Fitting a minibinder to a Rieske domain

A surface made of exposed strands and a proline-rich loop poses an awkward chemical problem. Its tyrosine and proline rings invite nonpolar packing, but they lie among lysines and backbone groups that need water or a polar partner. A binder has to cover the first kind without stranding the second. The target here, a tetrapod Rieske domain-containing protein, presented just such a site to a helical minibinder of 63 residues.

Target sequence: MDPEISEQDEEKKKYTSVCVGREEDIRKSERMTAVVHDREVVIFYHKGEYHAMDIRCYHSGGPLHLGEIEDFNGQSCIVCPWHKYKITLATGEGLYQSINPKDPSAKPKWCSKGVKQRIHTVKVDNGNIYVTLSKEPFKCDSDYYATGEFKVIQSSS

Starting binder sequence: GPDFLMEEVFEAVREYGKELNMNSEADREKFLRMARIIAKKLSRKDQIRLYRVVYRVIRELMQ

Every structure and every effect on binding described here was computed, with nothing measured in an experiment.

In the starting model, the binder's opening loop lay against the target strands carrying Tyr85, Lys86, Tyr96 and Gln97, while its first two helices met the target loop from Ile99 to Pro108. A script made each variant from the best design so far, called the baseline. All replacements were in the binder, and any residue numbered above 63 belongs to the target.

The first variant changed alanine 12 to phenylalanine and lysine 41 to proline. Ala12, in the first helix, had rested on target Pro101, and Lys41, in the second, had hydrogen-bonded to the backbone of Pro104 and Ala106. The prediction was greatly reduced binding, and no reliable pose emerged. Proline cannot donate those hydrogen bonds and may have disturbed the helix, while phenylalanine may have crowded Pro101.

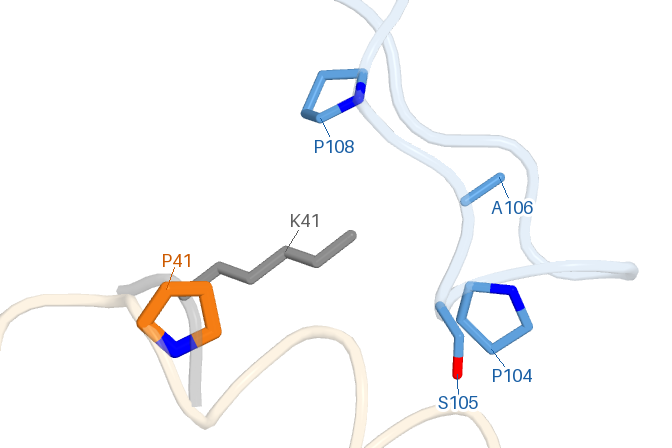
Lysine 41 to proline, overlaid on the earlier pose, with the old side chain gray, the new one orange and target Pro104, Ser105, Ala106 and Pro108 blue. Dashes in these pictures mark polar contacts in a single prediction; the text goes by what most predictions agree on, which may be fewer bonds.

Next came aspartate 3 to tryptophan, leucine 5 to aspartate and leucine 42 to methionine, all in loops. Asp3 had formed a salt bridge with target Lys86, hydrogen-bonded to Gln97 and touched Phe72 and Trp110. Leu5 had lain against Tyr85 and Tyr96, while Leu42 had no lasting contact. This variant was predicted to bind more tightly and became the baseline.

Trp3 spread across target Lys84, Tyr85, Lys86 and Tyr96 while keeping the backbone bonds to Gln97. Asp5 still touched both tyrosines, added a hydrogen bond to Tyr85 and took over binder Glu8's salt bridge with Lys113. Met42 stayed off the interface. The broad ring and the well-placed acid probably helped, though their shares could not be separated.

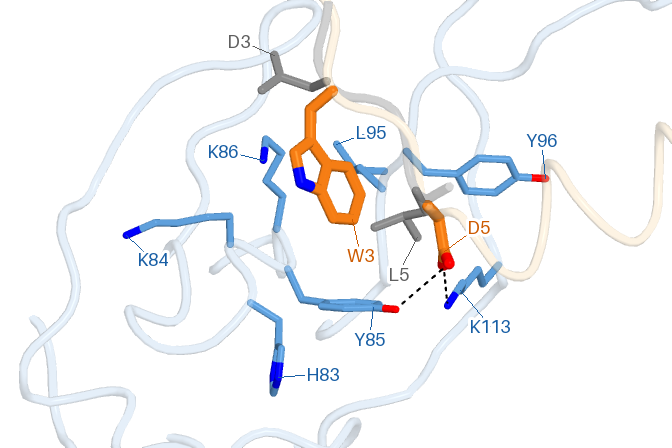
Aspartate 3 to tryptophan and leucine 5 to aspartate, with target Lys84, Tyr85, Lys86, Tyr96 and Lys113.

Tyrosine 16 to methionine was paired with isoleucine 37 to alanine. Tyr16, in the first helix, had covered target Pro101 and Lys102, and Ile37, in the second, had met Pro104 and Ser105. The pair made predicted binding much weaker. The binder could not be placed with confidence, perhaps because both replacements took packing surface away from the same target loop.

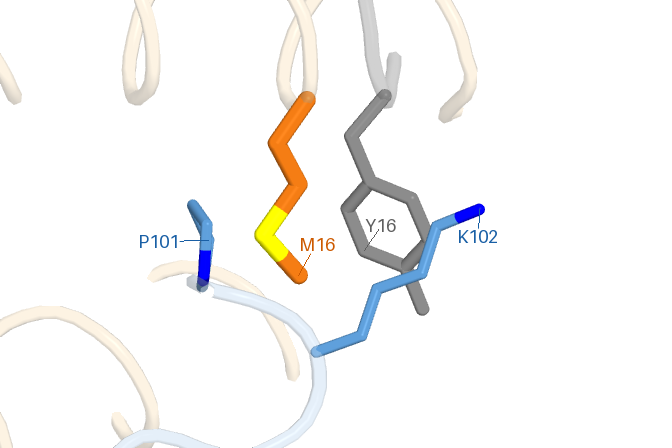
Tyrosine 16 to methionine, beside target Pro101 and Lys102.

Another variant combined phenylalanine 4 to tryptophan, glutamate 8 to glutamine and glutamate 19 to phenylalanine. Phe4 had touched target Ile99 and Pro108, Glu8 had leaned on Tyr96 and Lys113, and Glu19 had paired with Lys102. With these in place, the baseline remained by far the better predicted binder. No dependable complex was found, and removing two acids near target lysines was one plausible cause.

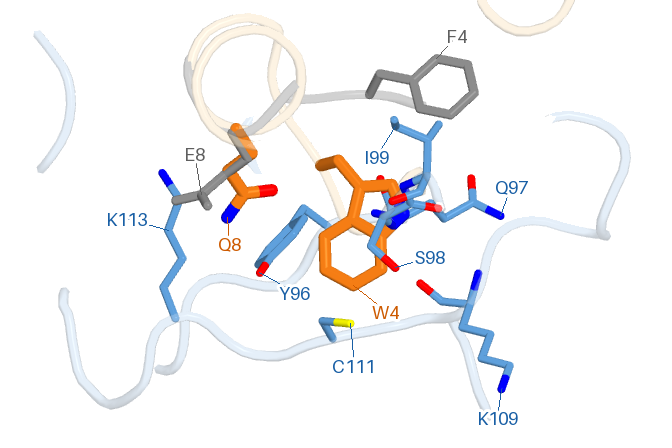
Phenylalanine 4 to tryptophan and glutamate 8 to glutamine, overlaid on the earlier pose near target Tyr96, Ile99 and Lys113.

Tyrosine 16 to phenylalanine came with methionine 34 to glutamate. Both old residues had touched target Pro101, with Tyr16 also reaching Lys102 and Met34, from the second helix, reaching Pro104. The binder bearing them was expected to stick far worse than the baseline. Its placement was uncertain. A charge between proline rings seemed costly, although the lost tyrosine hydroxyl may also have mattered.

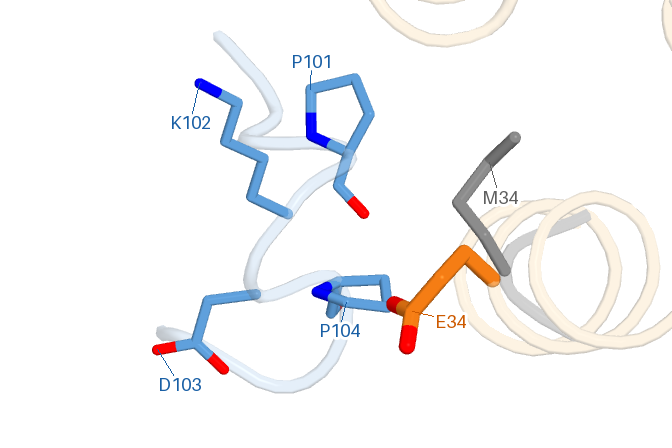
Methionine 34 to glutamate, overlaid on the earlier pose near target Pro101 and Pro104.

Aspartate 5 to glutamate and glutamate 19 to phenylalanine altered the salt bridge partners of target Lys113 and Lys102, respectively. The computed verdict was a large drop in binding. Glu5 kept its bridge but lost the hydrogen bond to Tyr85, Phe19 merely rested against Lys102, and binder Trp3 lost much of its packing. The longer acid may have shifted the opening loop just as a charge pair disappeared elsewhere.

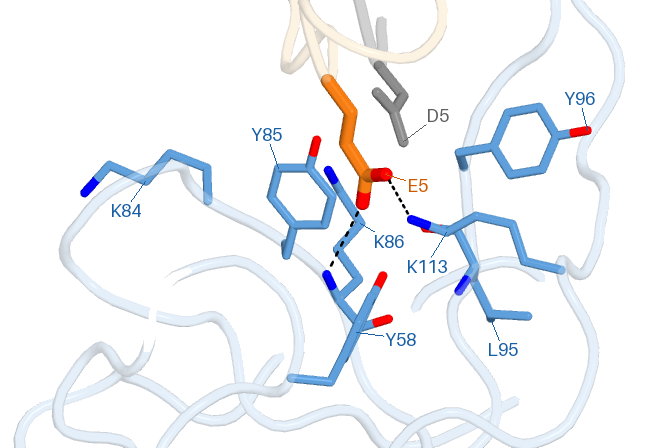
Aspartate 5 to glutamate, with target Tyr85, Tyr96 and Lys113.

In the second helix, phenylalanine 31 to tyrosine accompanied isoleucine 37 to aspartate. Phe31 had no regular target partner, while Ile37 had touched Pro104 and Ser105. The variant was modelled as binding more tightly than the baseline, and both replacements were carried forward.

Tyr31 remained off the interface, and Asp37 touched only Pro104. Elsewhere, binder Trp3 exchanged a hydrogen bond to Gln97 for one to the His83 backbone, Ile38 picked up Ile99, and Phe4 left Pro108. The binder may have settled differently, but the contacts at the replaced positions did not explain the gain.

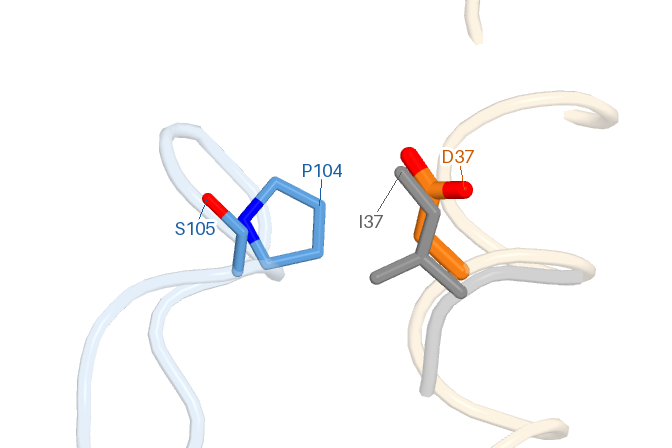
Isoleucine 37 to aspartate, beside target Pro104 and Ser105.

Tryptophan 3 to aspartate was then tried with lysine 41 to arginine. Trp3 had contacted target His83 through Lys86 as well as Tyr96, and Lys41 had bonded to the Pro104 and Ala106 backbone. Together they made predicted binding weaker. Asp3 touched Trp110 and made a backbone bond with Gln97, while Arg41 added contacts with Ser105 and Pro108. Those additions apparently could not make up for the missing tryptophan.

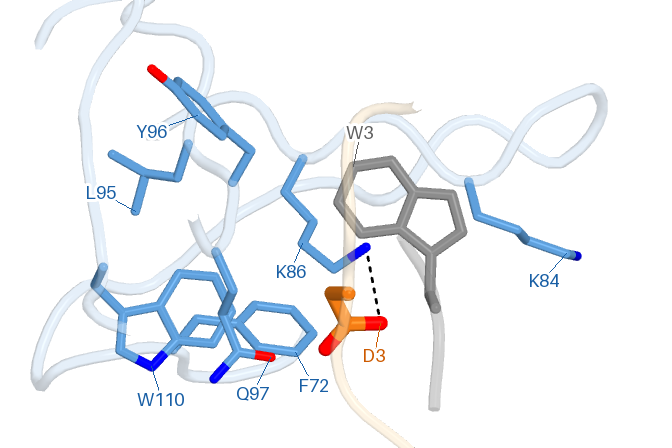
Tryptophan 3 to aspartate, with target Lys84, Lys86, Gln97 and Trp110.

Lysine 41 to arginine appeared again, now with phenylalanine 10 to leucine in the first helix. Lys41 had held the target loop's backbone, whereas Phe10 had no persistent contact. These replacements left the baseline much the better binder in the prediction. Arg41 bonded only to Pro104, and binder Trp3 lost His83, Lys84 and Tyr85. Phe10 may have supported the binder's own fold, though arginine could also have contributed to the loss.

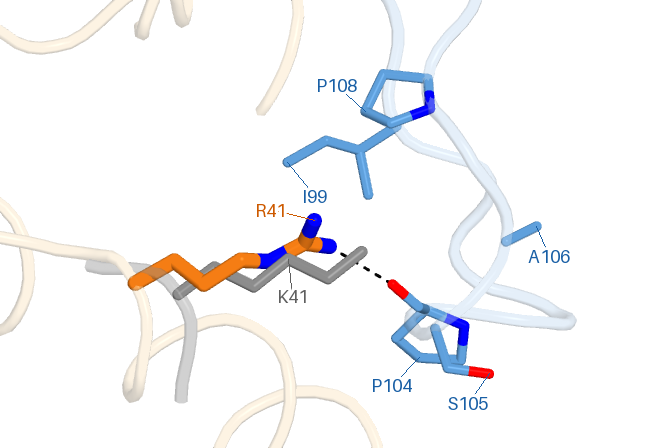
Lysine 41 to arginine, with target Pro104, Ser105, Ala106 and Pro108.

Tryptophan 3 to aspartate and aspartate 5 to leucine restored two starting residues. Trp3 had covered the target strands, and Asp5 had bonded to Tyr85 and Lys113. This binder was predicted to stick far worse than the baseline. Asp3 regained its Lys86 salt bridge, and Leu5 lay on the tyrosines without polar bonds. The reversal supported the value of Trp3 and Asp5 as a pair.

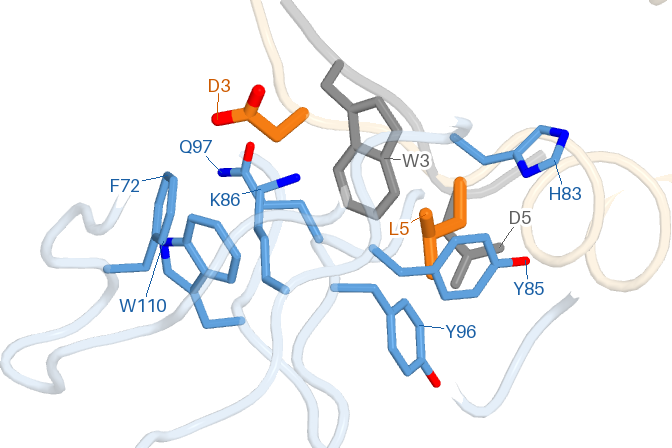
Tryptophan 3 to aspartate and aspartate 5 to leucine, with target Tyr85, Lys86, Tyr96 and Gln97.

Tyrosine 16 to tryptophan enlarged the ring on target Pro101 and Lys102, while isoleucine 38 to valine shortened a second-helix residue touching Ile99. The calculation indicated sharply reduced binding. Trp16 kept the same partners, Val38 touched Ile99 and Pro104, and binder Glu7 lost a hydrogen bond to target His59. These modest shifts did not readily account for so large an effect.

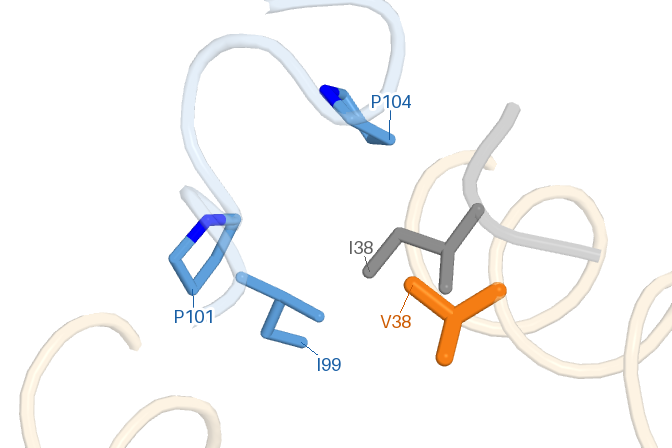
Isoleucine 38 to valine, with target Ile99, Pro101 and Pro104.

The next variant took tyrosine 16 to glutamate, isoleucine 38 to histidine and lysine 41 to tyrosine. Tyr16 had met target Pro101 and Lys102, Ile38 had met Ile99, and Lys41 had bonded to the loop backbone. It was predicted to bind far less tightly than the baseline, and it had no convincing pose. Polar groups on nonpolar patches, together with the loss of lysine's amine, probably suited this loop poorly.

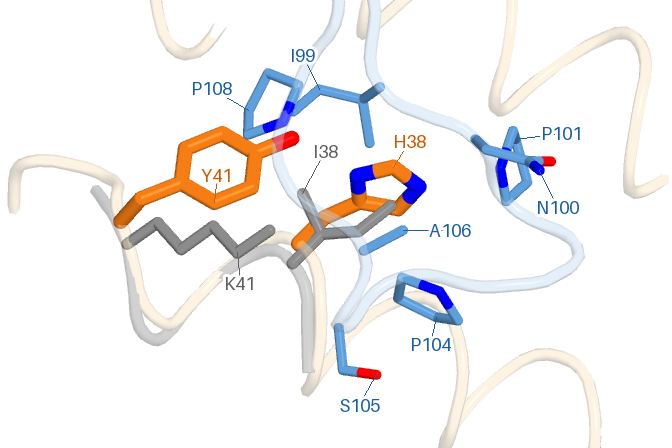
Lysine 41 to tyrosine and isoleucine 38 to histidine, overlaid on the earlier pose near target Ile99, Pro104 and Ala106.

Proline 2 to isoleucine was combined with aspartate 37 to isoleucine. Pro2, in the opening loop, had no stable contact in the baseline, and Asp37 had touched target Pro104. The replacements made predicted binding stronger, and this variant became the baseline.

Ile2 settled against Pro108, and Ile37 reached both Pro104 and Ser105. Extra nonpolar contact with the prolines was a likely reason, though neither replacement was tested alone. Position 37 had now changed in both directions within improved variants, a reminder that a replacement can be carried forward without being the cause of a gain.

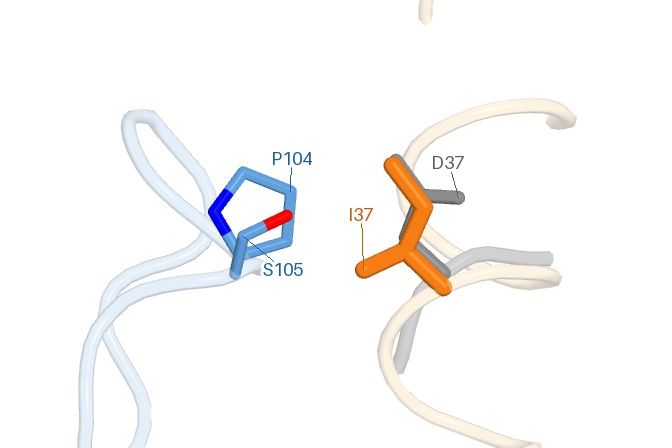
Aspartate 37 to isoleucine, beside target Pro104 and Ser105.

Phenylalanine 4 to serine and glutamate 19 to aspartate shortened the partners of target Ile99 and Lys102, respectively. Once they were made, the baseline was expected to be much the stronger binder. Ser4 turned to Lys84 and hydrogen-bonded to Lys86, Asp19 had no lasting contact, and binder Trp3 lost His83, Lys84 and Tyr85. The opening loop seemingly rearranged without its phenyl ring, and aspartate was probably too short to reach Lys102.

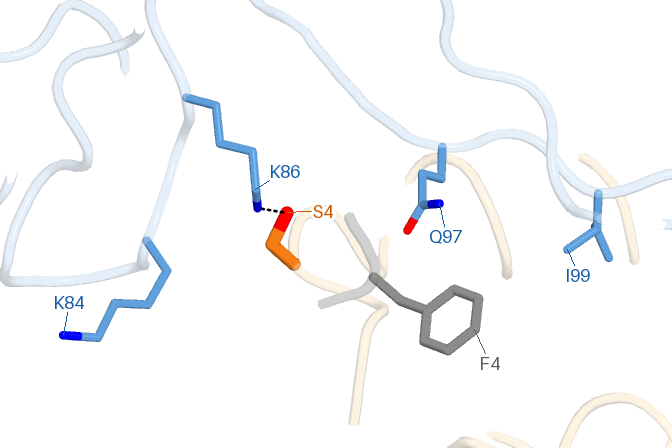
Phenylalanine 4 to serine, with target Lys84, Lys86, Gln97 and Ile99.

Tryptophan 3 to glutamine, aspartate 5 to tryptophan and isoleucine 37 to tyrosine followed. Trp3 had spanned the target strands, Asp5 had bonded to Tyr85 and Lys113, and Ile37 had touched Pro104 and Ser105. The binder carrying these was computed to stick far worse than the baseline. No trustworthy pose resulted, suggesting that new rings elsewhere could not stand in for the ring at 3 and the acid at 5.

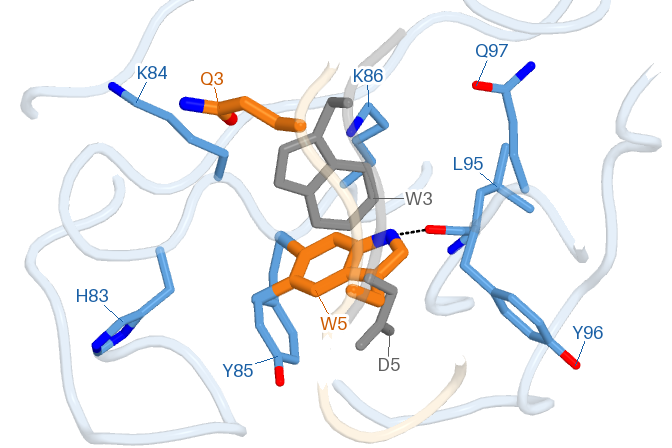
Aspartate 5 to tryptophan and tryptophan 3 to glutamine, with target His83, Lys84, Tyr85 and Tyr96.

Tryptophan 3 to aspartate was also combined with methionine 42 to leucine and, in the third helix, arginine 49 to glutamate. Only Trp3, on the strands, had consistently touched the target. The predicted effect was a steep fall in binding. Asp3 paired with Lys86 and bonded to Gln97, but the broad packing was gone. This fitted the other returns to aspartate, although indirect effects of its companions remained possible.

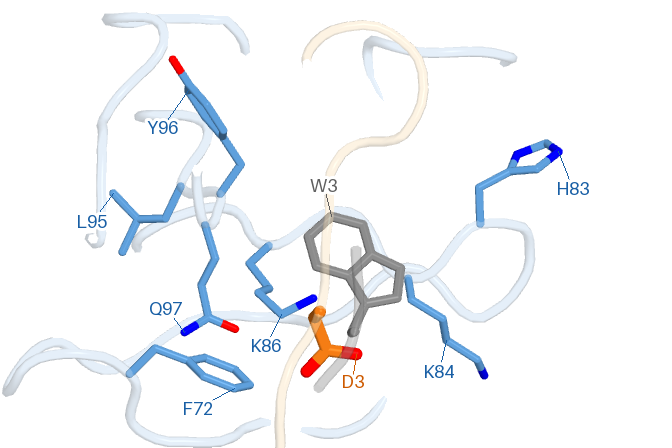
Tryptophan 3 to aspartate, with target His83, Lys84, Lys86, Tyr96 and Gln97.

Another set changed tryptophan 3 to methionine, glutamate 19 to arginine and isoleucine 37 to lysine. Trp3 had covered the target strands, Glu19 had paired with Lys102, and Ile37 had met Pro104 and Ser105. The variant was modelled as binding much less tightly than the baseline. Met3 only grazed Lys84, Arg19 sat close to Lys102, Lys37 kept just Pro104, and binder Asp5 lost its bond to Tyr85. Lost packing and repulsion between positive charges probably combined.

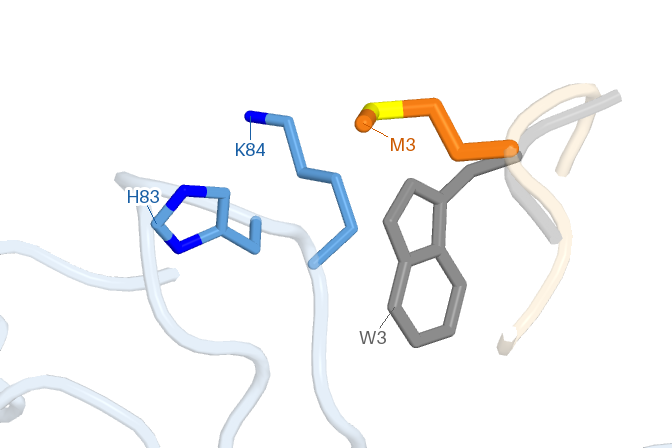
Tryptophan 3 to methionine, with the old binder overlaid on the new pose near target His83 and Lys84.

Tyrosine 16 to phenylalanine, methionine 34 to phenylalanine and lysine 41 to phenylalanine all faced the target loop. Tyr16 and Met34 had shared Pro101, and Lys41 had bonded to the Pro104 and Ala106 backbone. The trio made predicted binding far weaker, leaving no well-defined complex. A phenyl ring cannot supply lysine's hydrogen bonds, and the rigid rings may also have fitted badly.

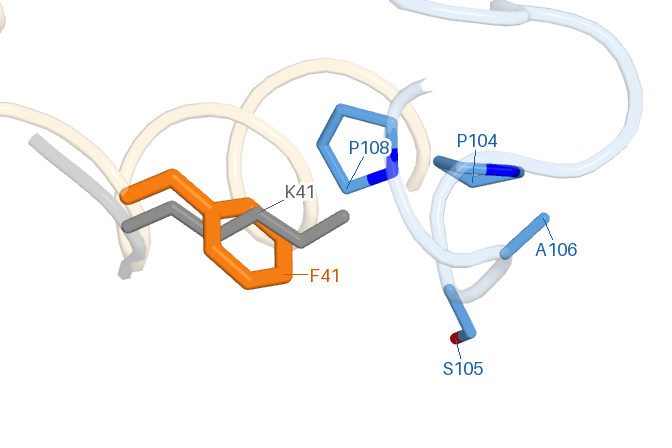
Lysine 41 to phenylalanine, overlaid on the earlier pose near target Pro104, Ser105, Ala106 and Pro108.

Aspartate 5 to lysine came with glutamate 8 to leucine and isoleucine 38 to valine. Both acids had contacted target Tyr96 and Lys113, and Ile38 had touched Ile99 and Pro104. Against this combination, the baseline was predicted to be the better binder by a wide margin. The variant could not be placed reliably, plausibly because Lys113 would now face a positive charge where two acids had been.

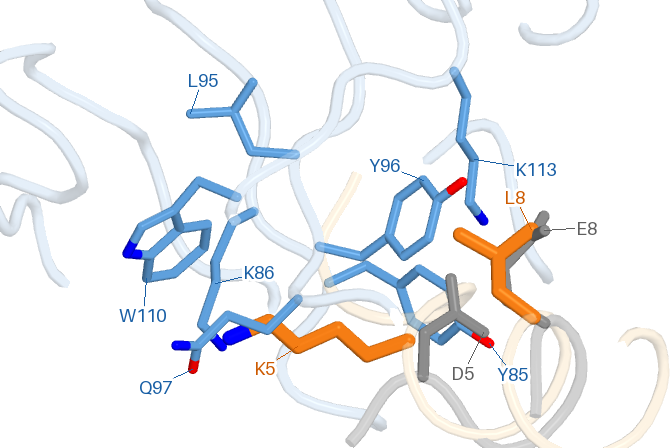
Aspartate 5 to lysine and glutamate 8 to leucine, overlaid on the earlier pose near target Tyr85, Tyr96 and Lys113.

The best design overall was the variant that introduced Ile2 and restored Ile37. It differed from the start by Ile2, Trp3, Asp5, Tyr31 and Met42, had a confidently modelled interface, and was predicted to bind far better than the starting binder.

Final binder sequence: GIWFDMEEVFEAVREYGKELNMNSEADREKYLRMARIIAKKMSRKDQIRLYRVVYRVIRELMQ

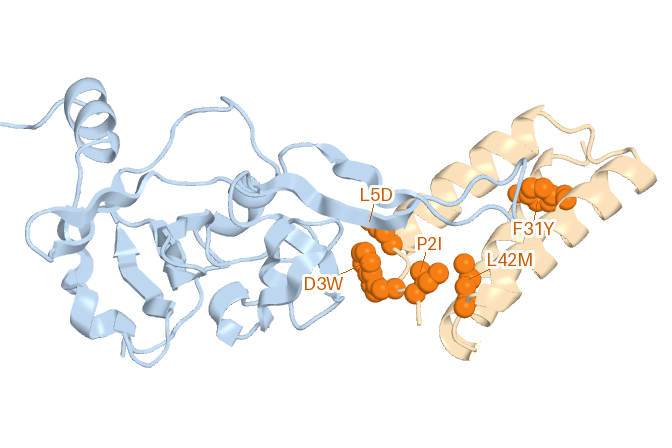
The whole final complex, with the target pale blue, the binder pale orange and the side chains that differ from the start as orange spheres.

Along the target strands, the predictions favored a broad aromatic at binder position 3 together with a short acid at 5. Tryptophan covered Lys84 through Lys86 and Tyr96 and bonded to the His83 backbone, while aspartate engaged both Tyr85 and Lys113. Acids in the first helix completed the polar contacts, with binder Glu7 at target His59, Glu8 beside Lys113 and Glu19 long enough to reach Lys102.

Around the target loop, the favored design packed Phe4, Val9 and Ile38 against Ile99, and set Ile2, Ala12, Tyr16, Met34 and Ile37 against the prolines, with Lys41 donating hydrogen bonds to the backbone. Position 37 also tolerated aspartate. Since every variant carried several replacements, these preferences remained inferences. The predictions argued against shrinking the rings at 3 and 4, removing or reversing the acids facing Lys102 and Lys113, putting charges at 16 or 34, and trading Lys41 for a ring.